# A Seminar Walk Across a Winged-Helix Surface

## The lone tryptophan and its surroundings

This target has exactly one tryptophan. It sits in a helix near the start of the chain, a broad aromatic surface beside a cluster of basic residues, and that mixture of greasy and charged is the problem any binder here has to solve. The protein is an ArnR1-like winged helix-turn-helix domain-containing protein from Archaea, of a fold best known for binding DNA.

Target sequence: MMTDWDNISFIVRNKNRRAVFEALENPKTPTNLSEELKINIGFVSNLLIELQERKMIECLSPNEKRNRFYKVTKEGKKIKQLIKKQLFK

The binder was a nanobody, a single antibody domain that makes most of its contacts through three loops, CDR1 to CDR3. Both chains are numbered straight along the sequences shown.

Starting binder: QVQLQESGGGLVQPGGSLRLSCAASGSDLKNYFNGWYRQPPGKQREWVATILNKKGTDYADSVKGRFAISRDNAKNTVYLQMNDLKPEDTAVYYCNAFYGFRDSWGQGTQVTVSS

Folding the sequences together gives this model.
Amino acid sequence: MMTDWDNISFIVRNKNRRAVFEALENPKTPTNLSEELKINIGFVSNLLIELQERKMIECLSPNEKRNRFYKVTKEGKKIKQLIKKQLFK
Amino acid sequence: QVQLQESGGGLVQPGGSLRLSCAASGSDLKNYFNGWYRQPPGKQREWVATILNKKGTDYADSVKGRFAISRDNAKNTVYLQMNDLKPEDTAVYYCNAFYGFRDSWGQGTQVTVSS
């Protein structure tokens, strides 16, 4: 089972992963994220797969092949808050 | 904004050890996630280790058991102890401080492992 620390470390250690995770304050597509963050869309797609596998994000339209929106899950919001609170202790 | 300066790099033979230091000014490192990253010749910068606190550390698989990250809050300094060095550890090593989804980086220190 993944601990909170495991998920925090996973996100923090990769600059682009933390940028994608932060940018998902609202649901966005891989294209939205690629354009906003100036990150190659293929690399964005891989980061989204990794975050989804950890249940940090979820796809709102799992049956769509294009324009799939992703959002941060309840667990992902918890992890985001822990990242912020740990830096303020 | 925190400012970071790495030191302790150099030339070492395989099997040798080095300790890198990252001294911080402008803010206390205890309020940050701190990390070490490295850029091997001709390759992209890659993650090496992260520390939040004494119990919150993590390492890349390639360095587990050989490298240890630590932080001395009184000296406002993060360390990377590197043991059993290998030629593939040759890289410029960068210190990182992460706060509020923003990064601060040092200038880097060269580590060369050569027989």

Every structure and every binding outcome in this talk was computed, not measured, and any of them could be wrong.

In the starting model, the binder's Leu52 and Thr57, both in CDR2, met the target's Trp5. Leu52 packed against it, and the backbone of Thr57 hydrogen-bonded to it. Asp58 paired with the target's Arg13 and hydrogen-bonded to Ser9. From CDR1, Phe33 lay over Ile8, Val12 and Leu87. CDR3 supplied Phe98, Tyr99, Phe101 and Asp103, three of which touched the target's Arg18. This was the first current lead.

## The CDR3 loop and the edge of CDR2

The first mutant carried Y99R, in CDR3. Its predicted affinity came out flat, about the same as the lead's, and the lead stayed. Tyr99 had packed on the target's Leu87 and Phe88; Arg99 kept Leu87 and lost Phe88. A likely reason is that arginine's long carbon chain can still cover a leucine, even without an aromatic ring.

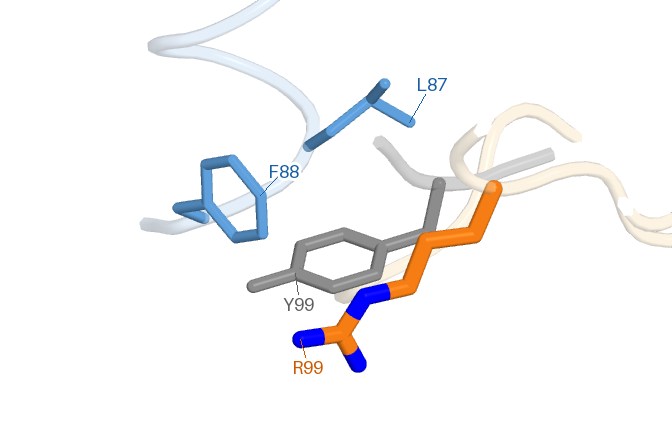
Close-up of Y99R, with the old side chain in gray, the new one in orange, and the target's Leu87 and Phe88 in blue. Here and below, any dashes link polar atoms that lie close in one sampled model; a bond that most other predictions lack is treated as absent in the text.

Next came D103G, near the end of CDR3. Predicted affinity for the target worsened, and the substitution was dropped. Asp103 had formed a salt bridge with the target's Arg18. Glycine has no side chain to offer that arginine, which probably accounts for the loss, though the model gave no trustworthy arrangement for the mutant.

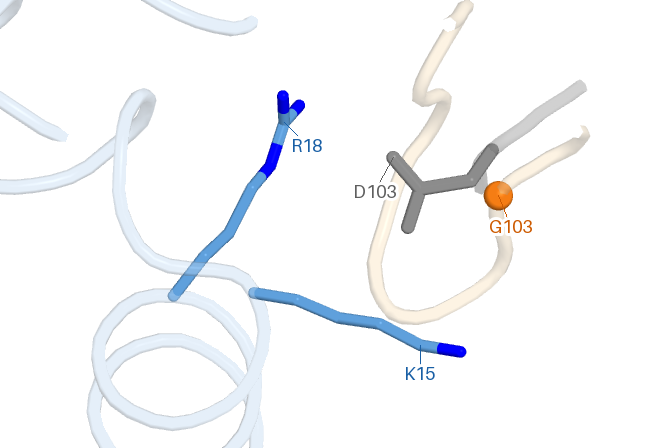
Close-up of D103G, with the target's Lys15 and Arg18.

The binder was then altered by T50E, at the edge of CDR2, and its predicted grip loosened. The lead was unchanged. Thr50 had only grazed the target's Arg13. An acid near an arginine might sound promising, but no reliable pose emerged, so the contacts don't explain this result.

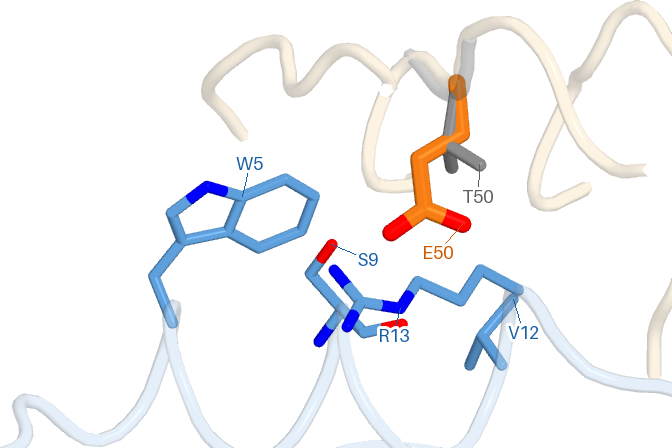
Close-up of T50E, laid onto the earlier design's pose, with the target's Trp5, Ser9, Val12 and Arg13.

## Position 98 and the greasy contacts

F98I, in the middle of CDR3, yielded a binder predicted to grip the target far more firmly than the current lead, and it became the new lead. Phe98 had packed on the target's Val12 and Arg18. Ile98 kept Val12, let go of Arg18, and gained a hydrogen bond from its own backbone to Gln86. Elsewhere, the binder's Arg102 picked up a salt bridge with the target's Glu22. The smaller, branched side chain probably suited Val12 better than the bulky ring did.

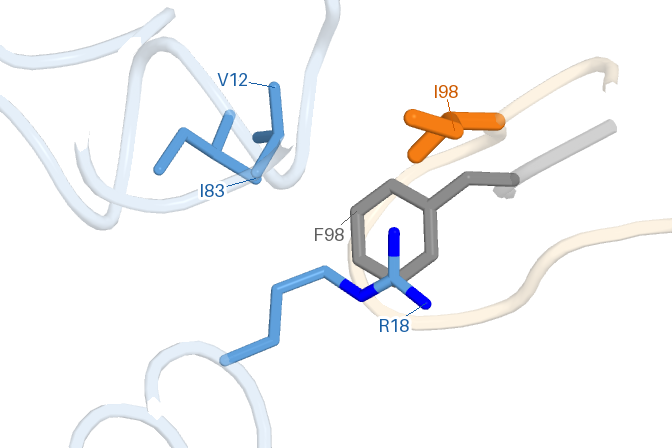
Close-up of F98I, with the target's Val12, Arg18 and Ile83.

On that background, D103N was tried. What it did to predicted binding, relative to the current lead, was reduce it greatly, so Asp103 stayed. The aspartate had both packed on Arg18 and paired with its charge. Asparagine is nearly the same size but neutral, so the missing charge is the likely culprit. Why it fared so badly is less clear, since no dependable pose was found.

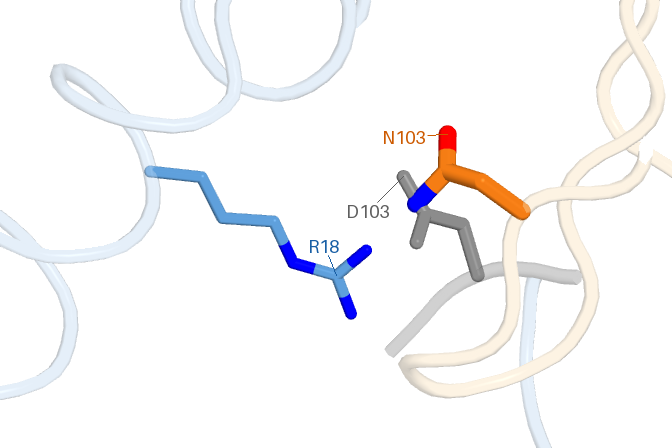
Close-up of D103N, with the target's Arg18.

The next mutant was L52D, in CDR2. Relative to the current lead, it probably bound far worse, and it was set aside. Leu52 had packed on the target's Trp5 and Ile8. Aspartate put a charge where a greasy side chain had been, a poor exchange against two hydrophobic neighbors, and the model no longer settled on a convincing pose.

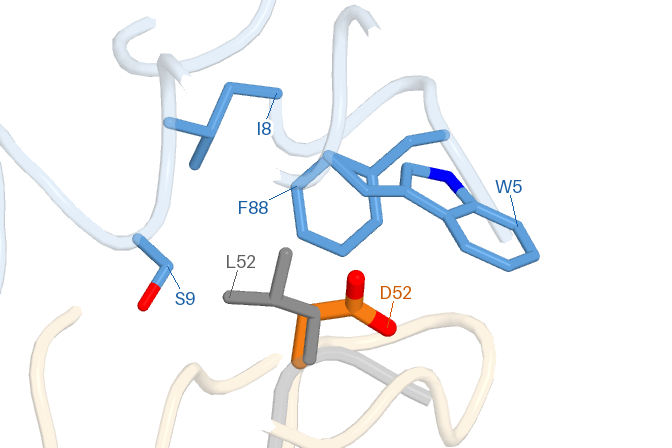
Close-up of L52D, laid onto the earlier design's pose, with the target's Trp5, Ile8, Ser9 and Phe88.

Then I98Y brought a ring back to position 98. Its computed affinity fell a long way, and Ile98 was kept. The isoleucine's packing on Val12 and its backbone hydrogen bond to Gln86 had no credible replacement in the mutant's model. Tyrosine is larger and more polar than isoleucine, and bulk at this spot is a plausible problem.

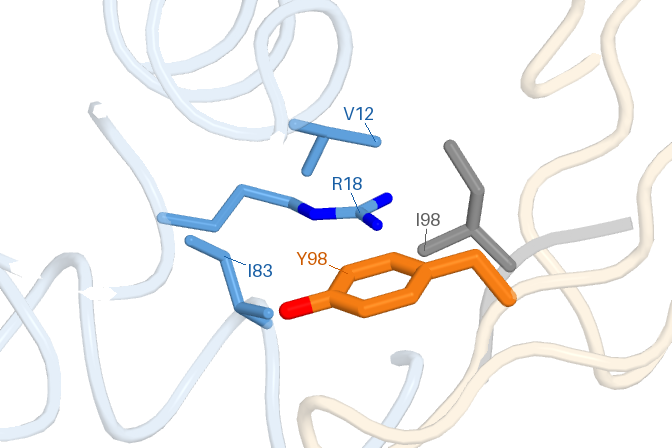
Close-up of I98Y, with the target's Val12, Arg18 and Ile83.

## The far end of CDR3

Here two substitutions arrived together: F101L and D103Y. Predicted affinity improved, and the pair became the current lead. The whole pose shifted. Phe101 had been spread over several target residues, including Arg18, Glu22 and Ile83; Leu101 packed on Phe88 instead. Asp103 had its salt bridge with Arg18; Tyr103 packed on Lys15 and Arg18, hydrogen-bonded to Arg18, and reached the backbone of Val12 with its side chain. The binder's Tyr99 also gained a hydrogen bond to the backbone of Lys89, while the backbone bond from Ile98 to Gln86 was lost. Tyrosine can pack and hydrogen-bond at once, which may have helped, but this mutant alone can't divide the credit between the two changes.

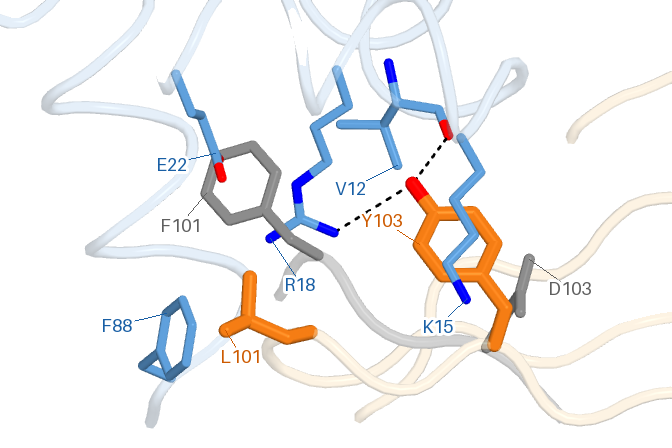
Close-up of F101L and D103Y, with the old binder laid onto the new pose and the target's Val12, Lys15, Arg18, Glu22 and Phe88.

I98E was next, and it loosened the binder's predicted grip severely. The lead held. Ile98 had packed on Val12; Glu98 formed salt bridges with the target's Arg13 and Arg17 in a different pose. Two new charge pairs look attractive on paper, yet they apparently didn't repay the lost hydrophobic contact.

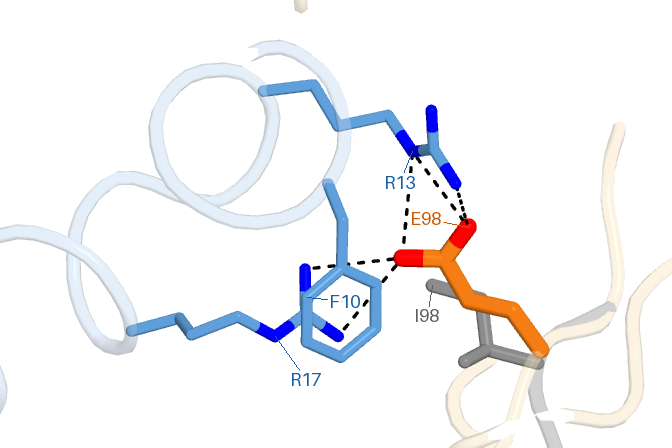
Close-up of I98E, with the old binder laid onto the new pose and the target's Phe10, Arg13 and Arg17.

Back at position 103, Y103H yielded a binder predicted to grip the target far less firmly than the current lead, and Tyr103 remained. His103 packed on Arg13 and gave up the tyrosine's contacts with Val12, Lys15 and Arg18. The disturbance spread: Ile98 came off Val12, and Tyr99 lost both Leu87 and Lys89. Histidine's smaller ring probably couldn't stand in for tyrosine.

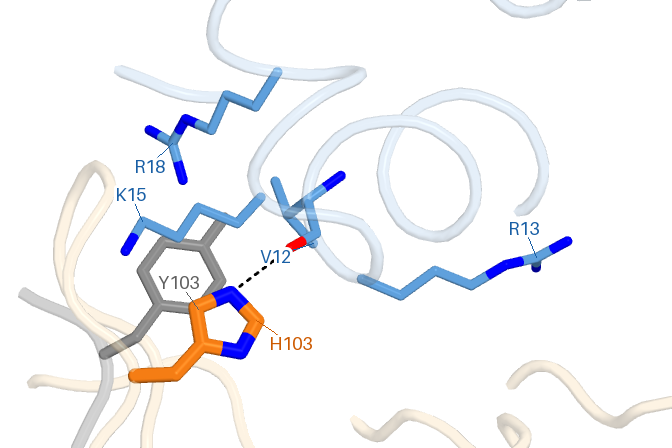
Close-up of Y103H, with the target's Val12, Arg13, Lys15 and Arg18.

What Y103E did to predicted binding, against the same lead, was reduce it, and it was not carried forward. Glu103 did pack on Lys15 and form a salt bridge with Arg18. It lost the hydrogen bond to the backbone of Val12, and nearby Gly100 lost its backbone pairing with Leu87. Charge alone, it seems, did not replace an aromatic ring that also carries a hydroxyl.

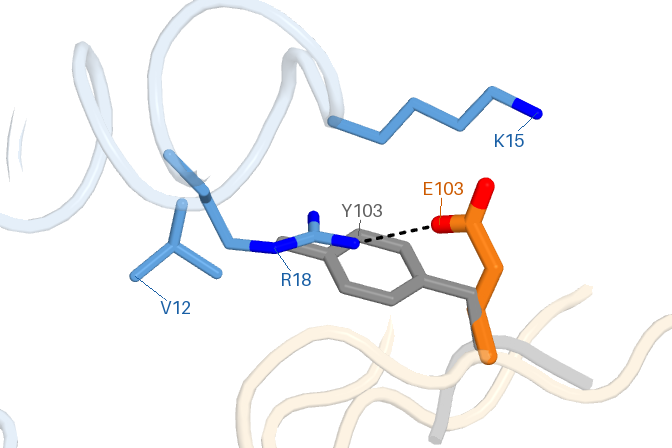
Close-up of Y103E, with the target's Val12, Lys15 and Arg18.

Y103F asked less of the chemistry: it removed only the hydroxyl. Relative to the current lead, it probably bound far worse, and the tyrosine stayed. Phenylalanine keeps the ring but can't make the side-chain hydrogen bonds to Val12's backbone or to Arg18. That is the likeliest reason, although the model offered no firm pose to confirm it.

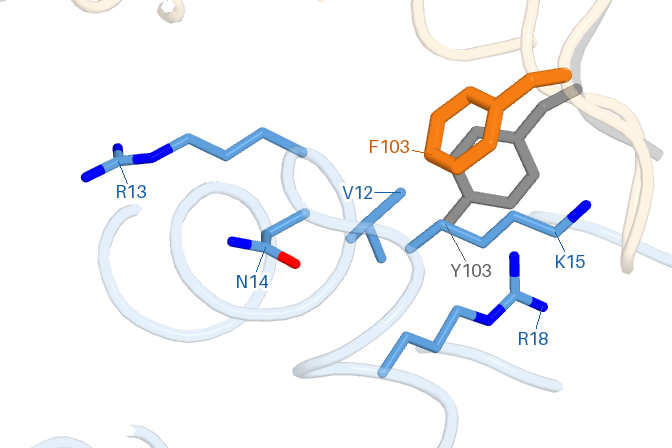
Close-up of Y103F, laid onto the earlier design's pose, with the target's Val12, Arg13, Asn14, Lys15 and Arg18.

## The CDR2 turn, and Val12 again

In CDR2, the next mutant was G56N. Its predicted affinity went up, and it became the current lead. Gly56 had made no steady contact with the target; Asn56 packed on Trp5. The binder's Asp58 also came to pack on Trp5, and Ile98 added Leu87 to its contacts. The simplest inference is that glycine had no side chain to lay against the tryptophan, and asparagine did.

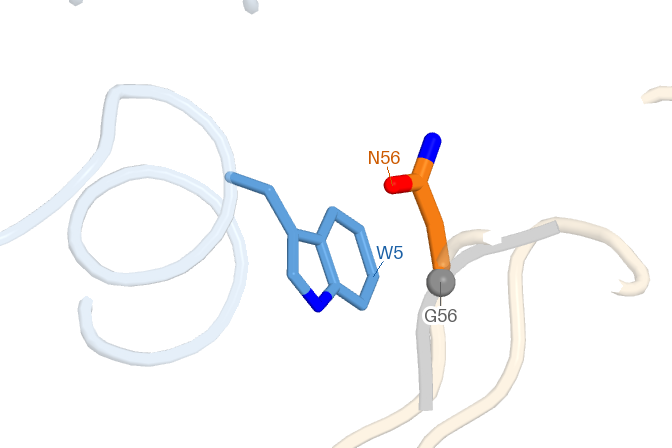
Close-up of G56N, with the target's Trp5.

With I98M, predicted affinity for the target worsened, and the lead was kept. Met98 still packed on Val12 but lost Leu87, and Tyr99 lost Leu87 as well. Methionine is greasy too, but it is unbranched and more flexible, so it may hold this spot less well than isoleucine.

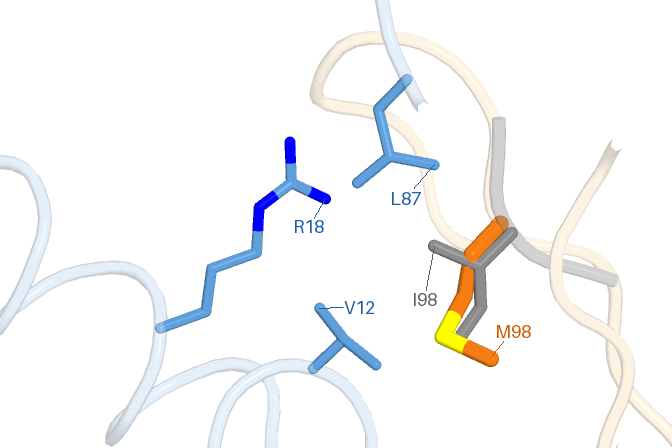
Close-up of I98M, with the target's Val12, Arg18 and Leu87.

## Around Phe88

L101F put the original phenylalanine back at position 101, and the predicted grip stayed about as it was. The lead did not change. Phe101 packed on the target's Phe88, just as Leu101 had, while Ile98 lost its contact with Leu87. Either greasy side chain could evidently cover Phe88.

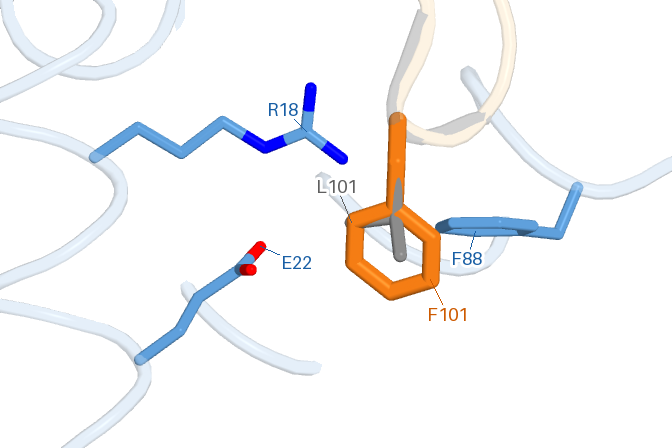
Close-up of L101F, with the target's Arg18, Glu22 and Phe88.

L101E yielded a binder predicted to hold the target about as firmly as the current lead, which again stayed in place. Glu101 still packed on Phe88, and Ile98 again lost Leu87. This position seems to ask little of its side chain.

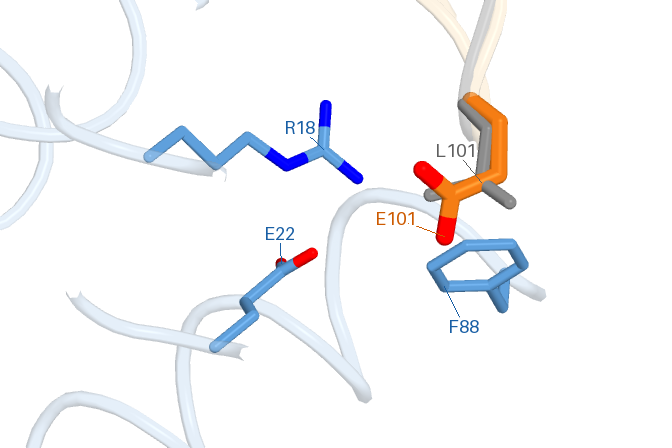
Close-up of L101E, with the target's Arg18, Glu22 and Phe88.

What L101D did to predicted binding was essentially nothing, and Leu101 was retained. Asp101 packed on Phe88 and formed a salt bridge with Arg18, but it also sat near Glu22, which carries the same charge. Attraction and repulsion may roughly have cancelled.

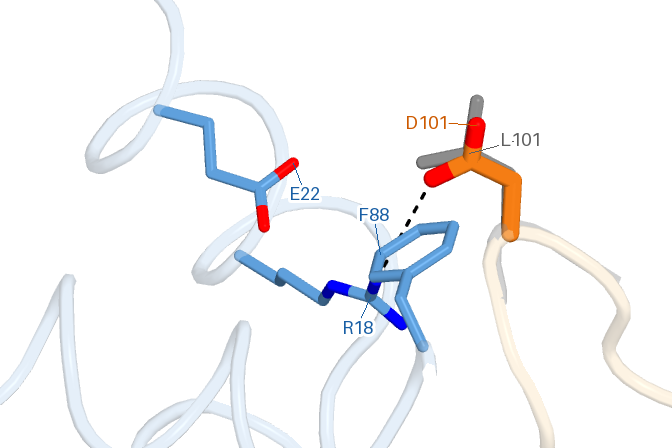
Close-up of L101D, with the target's Arg18, Glu22 and Phe88.

Another mutant joined two substitutions, I98Q and Y103Q. Relative to the current lead, it probably bound far worse, and neither was kept. Ile98 had packed on Val12 and Leu87; Tyr103 had packed on Lys15 and Arg18 and hydrogen-bonded to Val12's backbone. Glutamine is polar and has no ring, so it suits neither role well. No believable pose was found, and the two losses can't be separated.

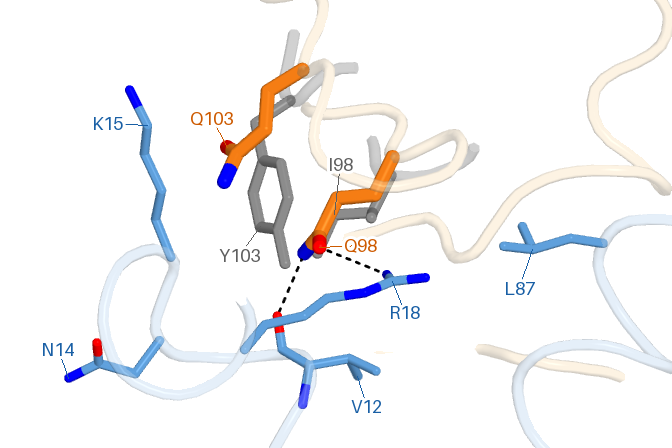
Close-up of I98Q and Y103Q, with the target's Val12, Asn14, Lys15, Arg18 and Leu87.

## The assembled binder

The best design overall was therefore the G56N mutant, which also carried F98I, F101L and D103Y. It was predicted to bind far better than the starting nanobody.

Final binder: QVQLQESGGGLVQPGGSLRLSCAASGSDLKNYFNGWYRQPPGKQREWVATILNKKNTDYADSVKGRFAISRDNAKNTVYLQMNDLKPEDTAVYYCNAIYGLRYSWGQGTQVTVSS

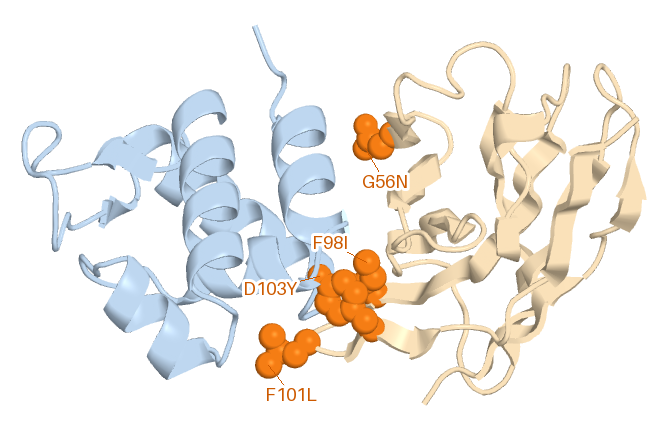
The whole final complex, target in pale blue and binder in pale orange, with the side chains that differ from the start shown as orange spheres.

## What this target wants from a binder

The predictions favored a greasy, branched side chain at position 98, resting on Val12 and Leu87. Isoleucine outdid phenylalanine, tyrosine, methionine and glutamate there, so both bulk and charge are best avoided.

At position 103, they favored tyrosine, whose ring packs on Lys15 and Arg18 while its side chain hydrogen-bonds to the backbone of Val12. Neither the ring alone nor an acid alone was enough in its place. Aspartate did serve in the earlier pose, where neutral replacements did worse, but tyrosine's own arrival was tested only alongside F101L.

Trp5 wants to be covered from CDR2. Leucine at 52 and asparagine at 56 both did this in the final model; an acid at 52 looked costly, and so did one at 50, for reasons the contacts left open. Asp58, never varied, sat well placed for Arg13 and Ser9.

Positions 99 and 101 appeared more forgiving. Arginine at 99 was tolerated in the starting design, and 101 accepted greasy and acidic residues alike, so these are places to adjust other properties with less predicted risk. The wider lesson is that a new salt bridge on this basic surface did not, by itself, make up for lost packing.